# Nanobody design against an antibiotic biosynthesis monooxygenase

The target is an antibiotic biosynthesis monooxygenase from Actinomycetota, and the sequence used may be a single domain of the protein.

Target sequence: MFGTFHALWTFDVTDSESWNIAARKSLSVLQARPGFISANIFHSADSPERYLVQTDWQDVGSYRRALGSTEAKIEVWPFLADMHDEPTAFEKLFTMNLDSATEYETSVNDGV

Starting nanobody: EVQLVESGGGLVQAGGSLRLSCVASGITIEDSMMAWYRQPPGNERDWVATIFEEDTLYADSVKGRFTVSRDNAKNTLYLQMNSLEPEDTATYYCWDFFYQIWGQGTLVTVSS

In silico complex, binder last:
Amino acid sequence: MFGTFHALWTFDVTDSESWNIAARKSLSVLQARPGFISANIFHSADSPERYLVQTDWQDVGSYRRALGSTEAKIEVWPFLADMHDEPTAFEKLFTMNLDSATEYETSVNDGV
Amino acid sequence: EVQLVESGGGLVQAGGSLRLSCVASGITIEDSMMAWYRQPPGNERDWVATIFEEDTLYADSVKGRFTVSRDNAKNTLYLQMNSLEPEDTATYYCWDFFYQIWGQGTLVTVSS
């Protein structure tokens, strides 16, 4: 059973009002795309300018197709241009809930 | 092994032009979101340009002077840099957004 795909983007934000407007617009565009599951915006408890955006997708293909949409090129690409240059692309390997635990297969090629 | 290798950097006079190349192996750049970044001496990396499918986006500082393109048959990303200024001096890196990999960089020095 293959797990879901997750893109995690981190930012250091100096103008939080304008950043939040852009972030929410970006997520609205992605929300409309096939395979979108959910998204969250987190503010670091320890670093006042640090934000994390999590987006969750059925698979890597749905994520890539969403980024390729006309609306994403206009609204999401400029928002992502200033993200930190750290790994963003993750496949879910394991989930533990209150009543269950699940292991997943990987669908992403190793970077050999 | 997945690799990105930049070349084409060098010393150029202000007002001159250079074309940078980024040859990819182990991935197909046609299907990926690719970007150029640059790191001026003693500074952090700055985003320069992004290409995905047929669409491009540029940082304001290079708009109208730089052009990103690719040759899918050669699996190569290009950055054409015209009207170079001393402020364009930096190590230039190509980056693959989906695979989260960087090249090793190519140095561009623009003299007045």

The site consists of helical residues from Y63 to A81, the strand residue W9, and a loop from M83 to T88. Both chains are numbered sequentially, so nanobody positions follow no antibody numbering scheme.

All structures and effects on binding described here come from computation, not experiment. Each mutant is compared with the baseline, the best design up to that point, and every edit is in the nanobody.

## 1. Position 97

F to W at position 97, in CDR3, gives a predicted loss. Neither the starting design nor this mutant docks convincingly, so contacts cannot explain the effect of the larger ring.

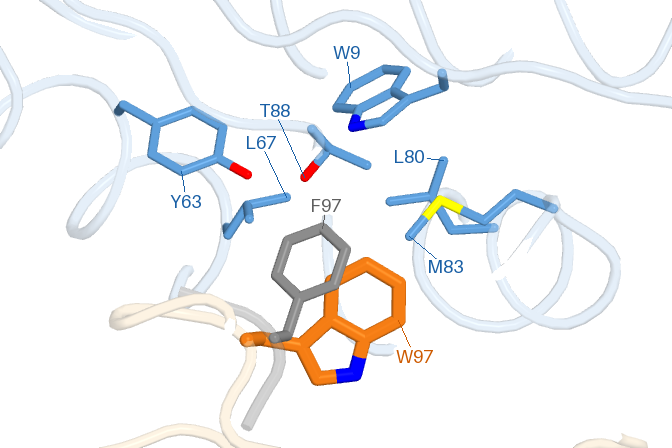
F to W at position 97 near target Y63, L80 and M83, with the old side chain gray, the new one orange and target residues blue. Only one of the repeated predictions is pictured each time, with dashes for its possible hydrogen bonds; the text goes by what most predictions agree on, which may be fewer bonds.

## 2. Positions 33 and 57

M to F at position 33 in CDR1 and L to F at position 57 in CDR2 together bring a predicted loss. The pose remains uncertain, and the effects of the two new rings cannot be separated.

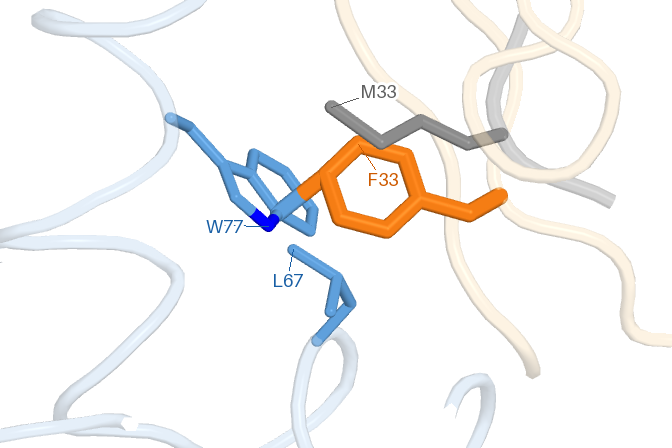
M to F at position 33, with target L67 and W77.

## 3. Position 52

With F to L at position 52, in CDR2, the result is a predicted loss. Leucine keeps the position hydrophobic without the flat ring, but there is no dependable pose to show why that matters.

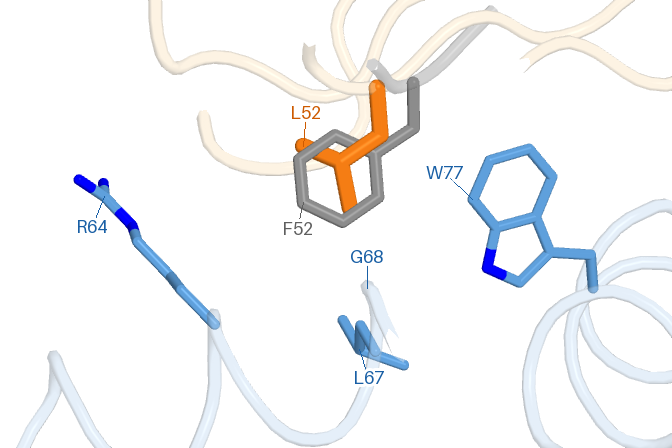
F to L at position 52, with target R64, L67, G68 and W77.

## 4. Position 52

F to R at position 52 also gives a predicted loss. A flexible, charged chain replaces the ring, and the binding mode is still unresolved. The starting design remains the baseline.

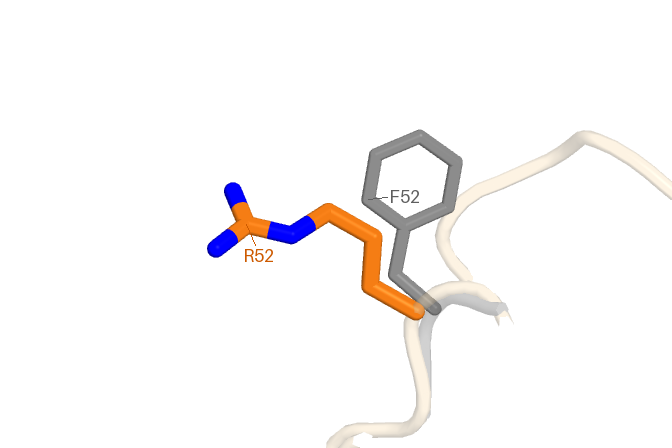
F to R at position 52, with the old binder laid onto the new pose and no target residue near enough to draw.

## 5. Position 99

Y to N at position 99, in CDR3, produces a large predicted gain and becomes the baseline. The nanobody now has a credible pose, although its N99 makes no consistent contact with the target. The benefit may be indirect: tyrosine could obstruct docking, or asparagine could favor a more suitable loop shape.

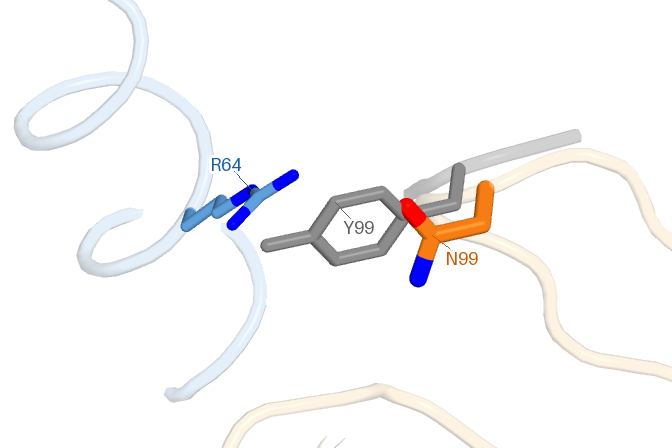
Y to N at position 99, with target R64.

## 6. Positions 57 and 98

L to W at position 57, combined with F to V at position 98 in CDR3, causes a large predicted loss. In the baseline, L57 rests against target W77 and P78, while F98 lies against target Y63, R64 and L67. The mutant has no reliable pose. Crowding at 57 or lost packing at 98 could each be responsible.

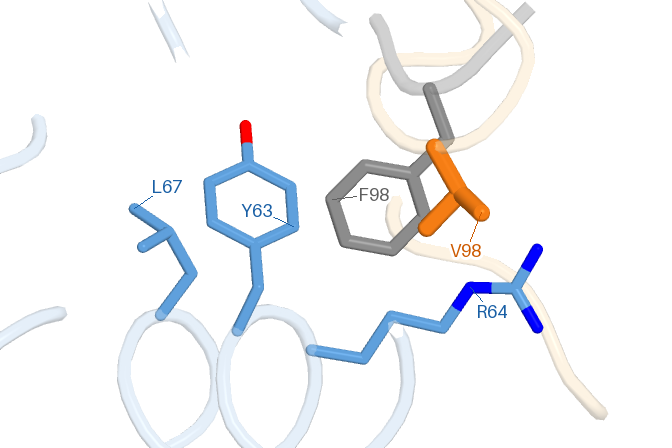
F to V at position 98, with target Y63, R64 and L67.

## 7. Position 50

A predicted loss follows T to W at position 50, in CDR2. Threonine and tryptophan both contact target W77, so in this background the much larger side chain finds no new partner. The contacts do not otherwise account for the loss.

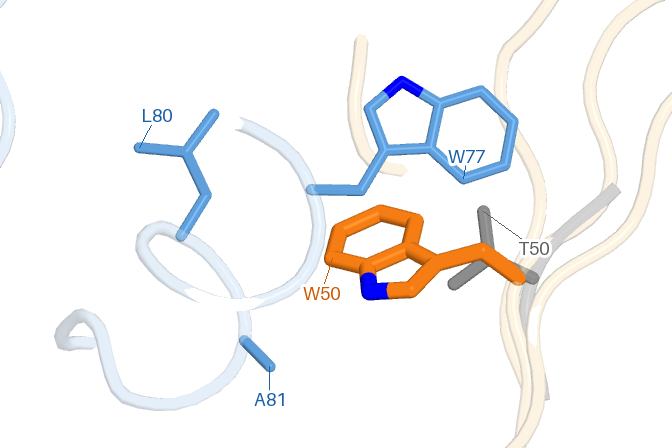
T to W at position 50, with target W77, L80 and A81.

## 8. Position 55

D to E at position 55, in CDR2, leaves predicted binding essentially unchanged. Both acids pack against target K73 and form a salt bridge with it, and the longer glutamate also reaches target W77. Either length seems able to meet the flexible lysine. The baseline keeps D55.

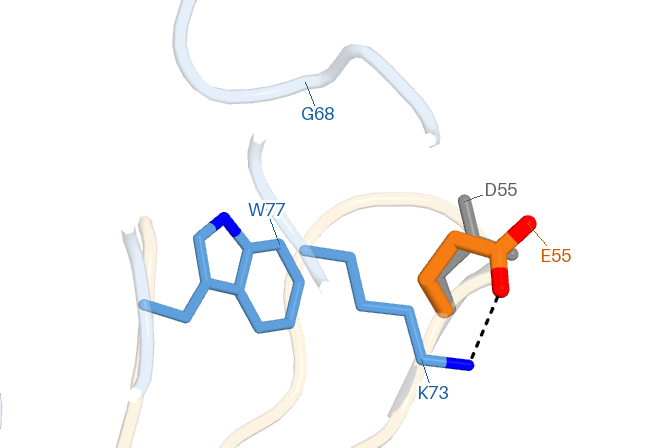
D to E at position 55, with target G68, K73 and W77.

## 9. Position 98

F to Y at position 98 leads to a large predicted loss. The edit adds only a hydroxyl to the ring that sits against target Y63, R64 and L67, yet the pose becomes uncertain. This suggests a snug environment with little room, or no good partner, for a polar tip.

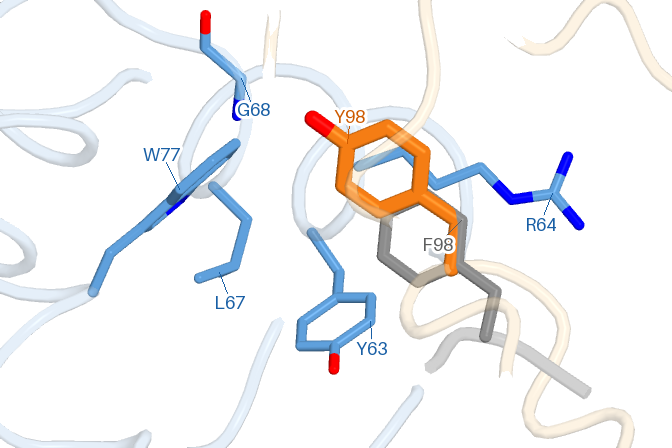
F to Y at position 98, with target Y63, R64, L67, G68 and W77.

## 10. Position 98

For F to K at position 98, the predicted loss is large. Phenylalanine's packing on the target helix gives way to an unresolved pose. Lysine lacks the ring's broad nonpolar face and would bring a positive charge near target R64, both plausible penalties.

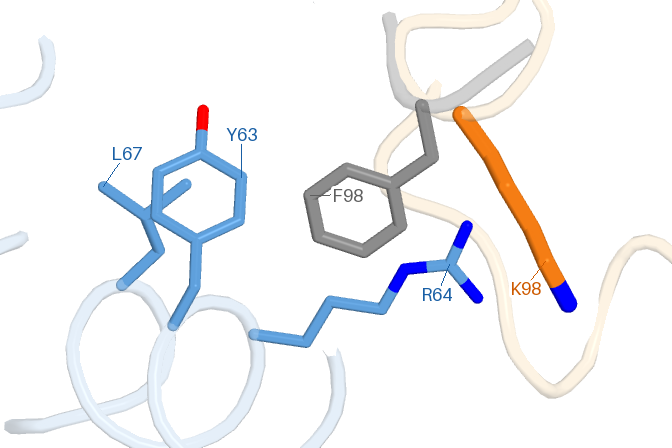
F to K at position 98, with the mutant laid onto the earlier design's pose beside target Y63, R64 and L67.

## 11. Position 33

M to F at position 33, this time alone, gives a large predicted loss. The baseline's M33 packs against target W77, whereas the mutant cannot be placed with confidence. Methionine can probably bend around the target's indole in a way that a rigid ring cannot.

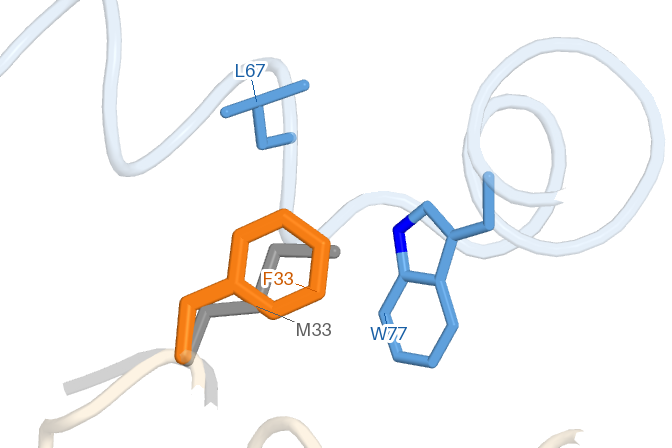
M to F at position 33, with target L67 and W77.

## 12. Position 100

Q to Y at position 100, in CDR3, yields a predicted gain and is carried forward. Glutamine lies against target P87 and T88. Tyrosine keeps P87, exchanges T88 for E86, and hydrogen bonds to target D85. A ring with a polar tip appears well suited to this loop, offering a flat face to the proline and a donor to the acidic stretch.

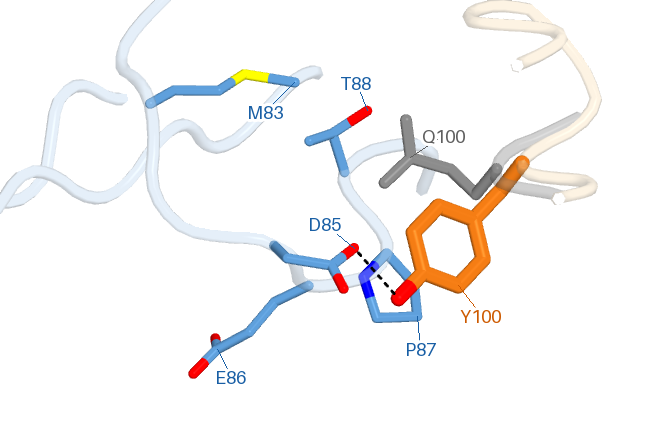
Q to Y at position 100, with target M83, D85, E86, P87 and T88.

## 13. Position 97

F to W at position 97, now on the baseline carrying N99 and Y100, results in a large predicted loss. F97 packs against target M83, and with tryptophan the docking is no longer reliable. Since this edit is unfavorable in both backgrounds, the indole may simply be too bulky.

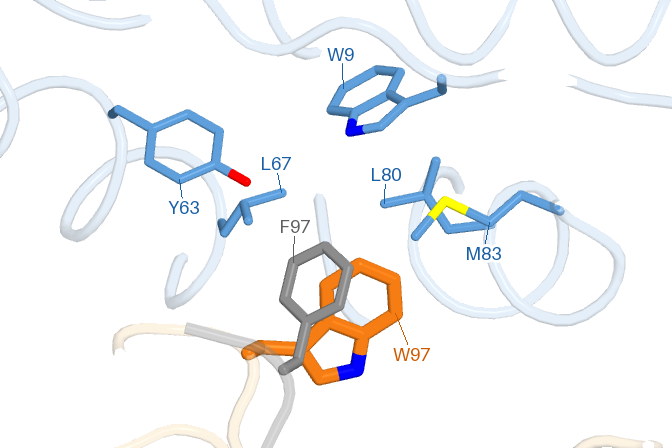
F to W at position 97, with target W9, Y63, L67, L80 and M83.

## 14. Position 57

A large predicted loss comes with L to A at position 57. Leucine spans target W77 and P78, while alanine reaches only W77. Elsewhere, the nanobody's W95 loses contact with target M83. Leucine's reach therefore seems to help seat the wider interface as well as cover the proline.

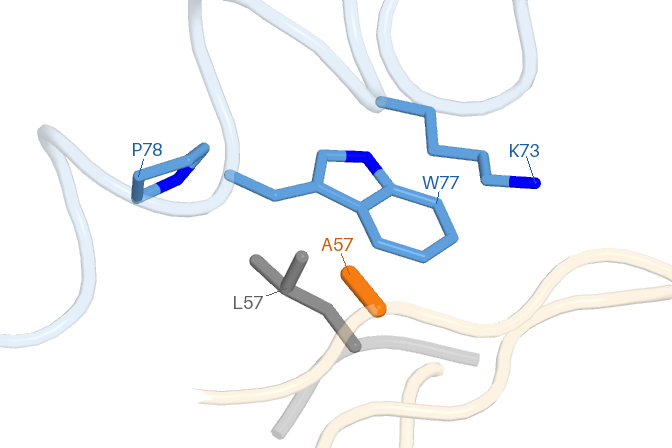
L to A at position 57, with target K73, W77 and P78.

## 15. Position 50

T to L at position 50 gives a predicted loss. Leucine retains threonine's contact with target W77 and adds target A81, but the nanobody's W95 again parts from target M83. The local addition may come at the price of a poorer fit in CDR3.

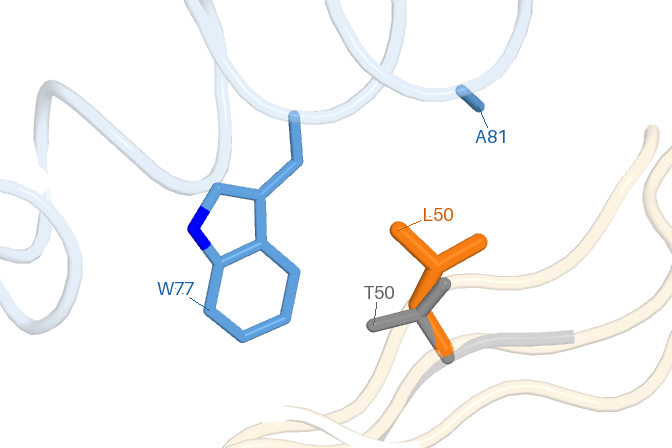
T to L at position 50, with target W77 and A81.

## 16. Position 52

F to Y at position 52 brings a predicted gain and enters the baseline. Tyrosine preserves the ring's packing on target L67, G68 and W77, adds packing on target R64, and hydrogen bonds to that arginine's backbone. The hydroxyl probably helps because it finds a partner without disturbing the ring. The earlier losses with leucine and arginine are consistent with an aromatic preference here.

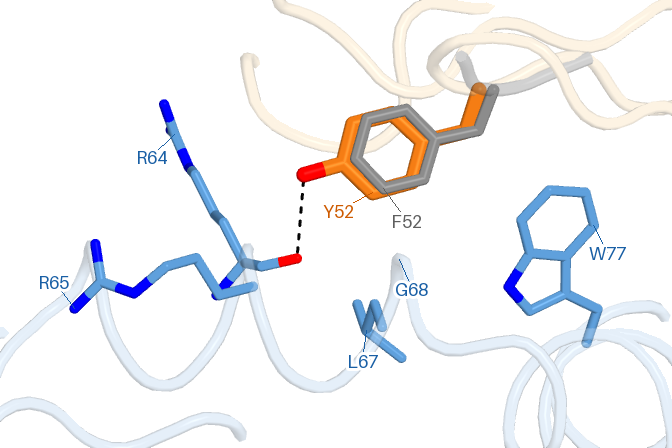
F to Y at position 52, with target R64, R65, L67, G68 and W77.

## 17. Positions 50 and 53

T to W at position 50 and E to L at position 53, both in CDR2, together give a predicted gain, and both are kept. Where threonine meets only target W77, tryptophan now also covers L80 and A81 and hydrogen bonds to the W77 backbone. Position 53 only grazes target G68 with either side chain. The nanobody's D55 also recovers its salt bridge to target K73, which had lapsed in the preceding baseline.

The new tryptophan contacts are a tempting explanation, but that edit alone gave a predicted loss in mutant 7. Since then Y100 and Y52 have been added, and L53 arrives alongside it, so neither edit can be credited individually.

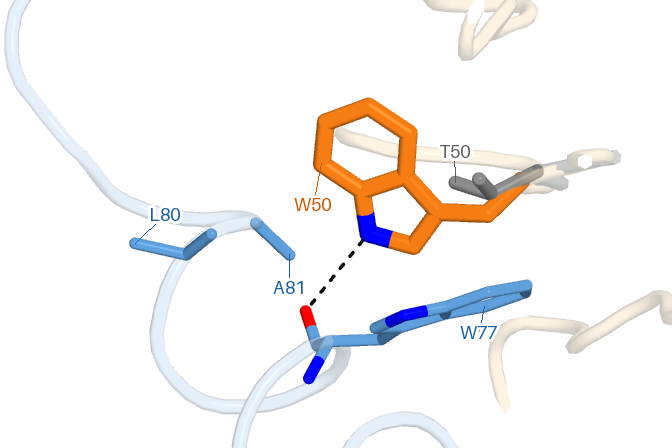
T to W at position 50, with target W77, L80 and A81.

## 18. Positions 98 and 100

F to D at position 98 with Y to A at position 100 produces a large predicted loss. In the baseline, F98 packs on target R64 and L67, and Y100 lies along target D85, E86 and P87, hydrogen bonding to D85. Both rings are removed and no dependable pose remains. Any attraction between the new aspartate and target R64 appears insufficient, though the two edits' shares are unknown.

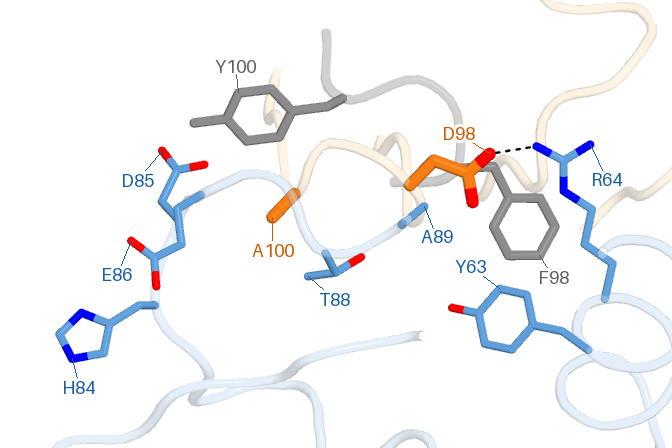
F to D at position 98 and Y to A at position 100, with target residues including Y63, R64, D85, E86 and T88.

## The resulting design

The best design is mutant 17, which differs from the start by W50, Y52, L53, N99 and Y100. It has a confidently modelled interface and a large predicted gain over the starting nanobody.

Final sequence: EVQLVESGGGLVQAGGSLRLSCVASGITIEDSMMAWYRQPPGNERDWVAWIYLEDTLYADSVKGRFTVSRDNAKNTLYLQMNSLEPEDTATYYCWDFFNYIWGQGTLVTVSS

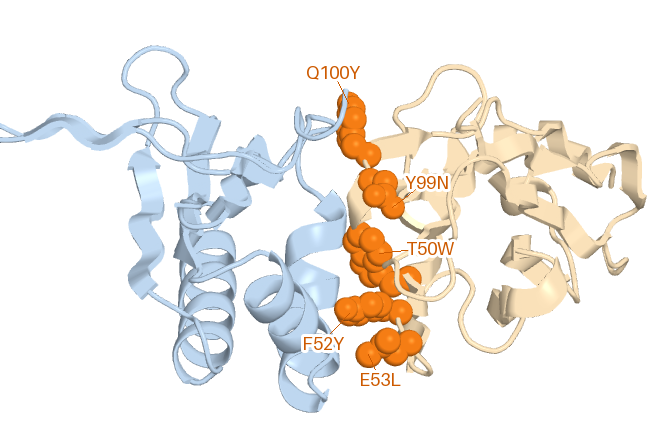
The final complex, with the target pale blue, the binder pale orange and side chains that differ from the start as orange spheres.

## What the target wants

The predictions favor close nonpolar packing around target W77, supplied by the nanobody's M33, W50, Y52 and L57. Position 33 suits flexible methionine, 57 a medium aliphatic chain that reaches target P78, and 52 an aromatic ring whose hydroxyl meets the R64 backbone. W50 is supported only together with L53 in the later background. At 55, either acid can pair with target K73, whose contacts also include a hydrogen bond from the nanobody's T56 backbone.

In CDR3, the predictions favor phenylalanine at 97 against target L80 and M83, and at 98 against target R64 and L67. They prefer asparagine to tyrosine at 99, and tyrosine at 100 along the target's D85 to P87 loop. Other modelled nanobody contacts, untested by edits, come from W95 on target M83, framework Y37 and W47 on target A81, and framework W102 on target D85.

The changes to avoid are larger rings at 33 and 97, shortening 57 to alanine, leucine at 50, loss of the ring at 52, and polar or charged replacements at 98. Extra bulk or a hydroxyl appears to help only where it finds a partner and leaves the surrounding packing intact.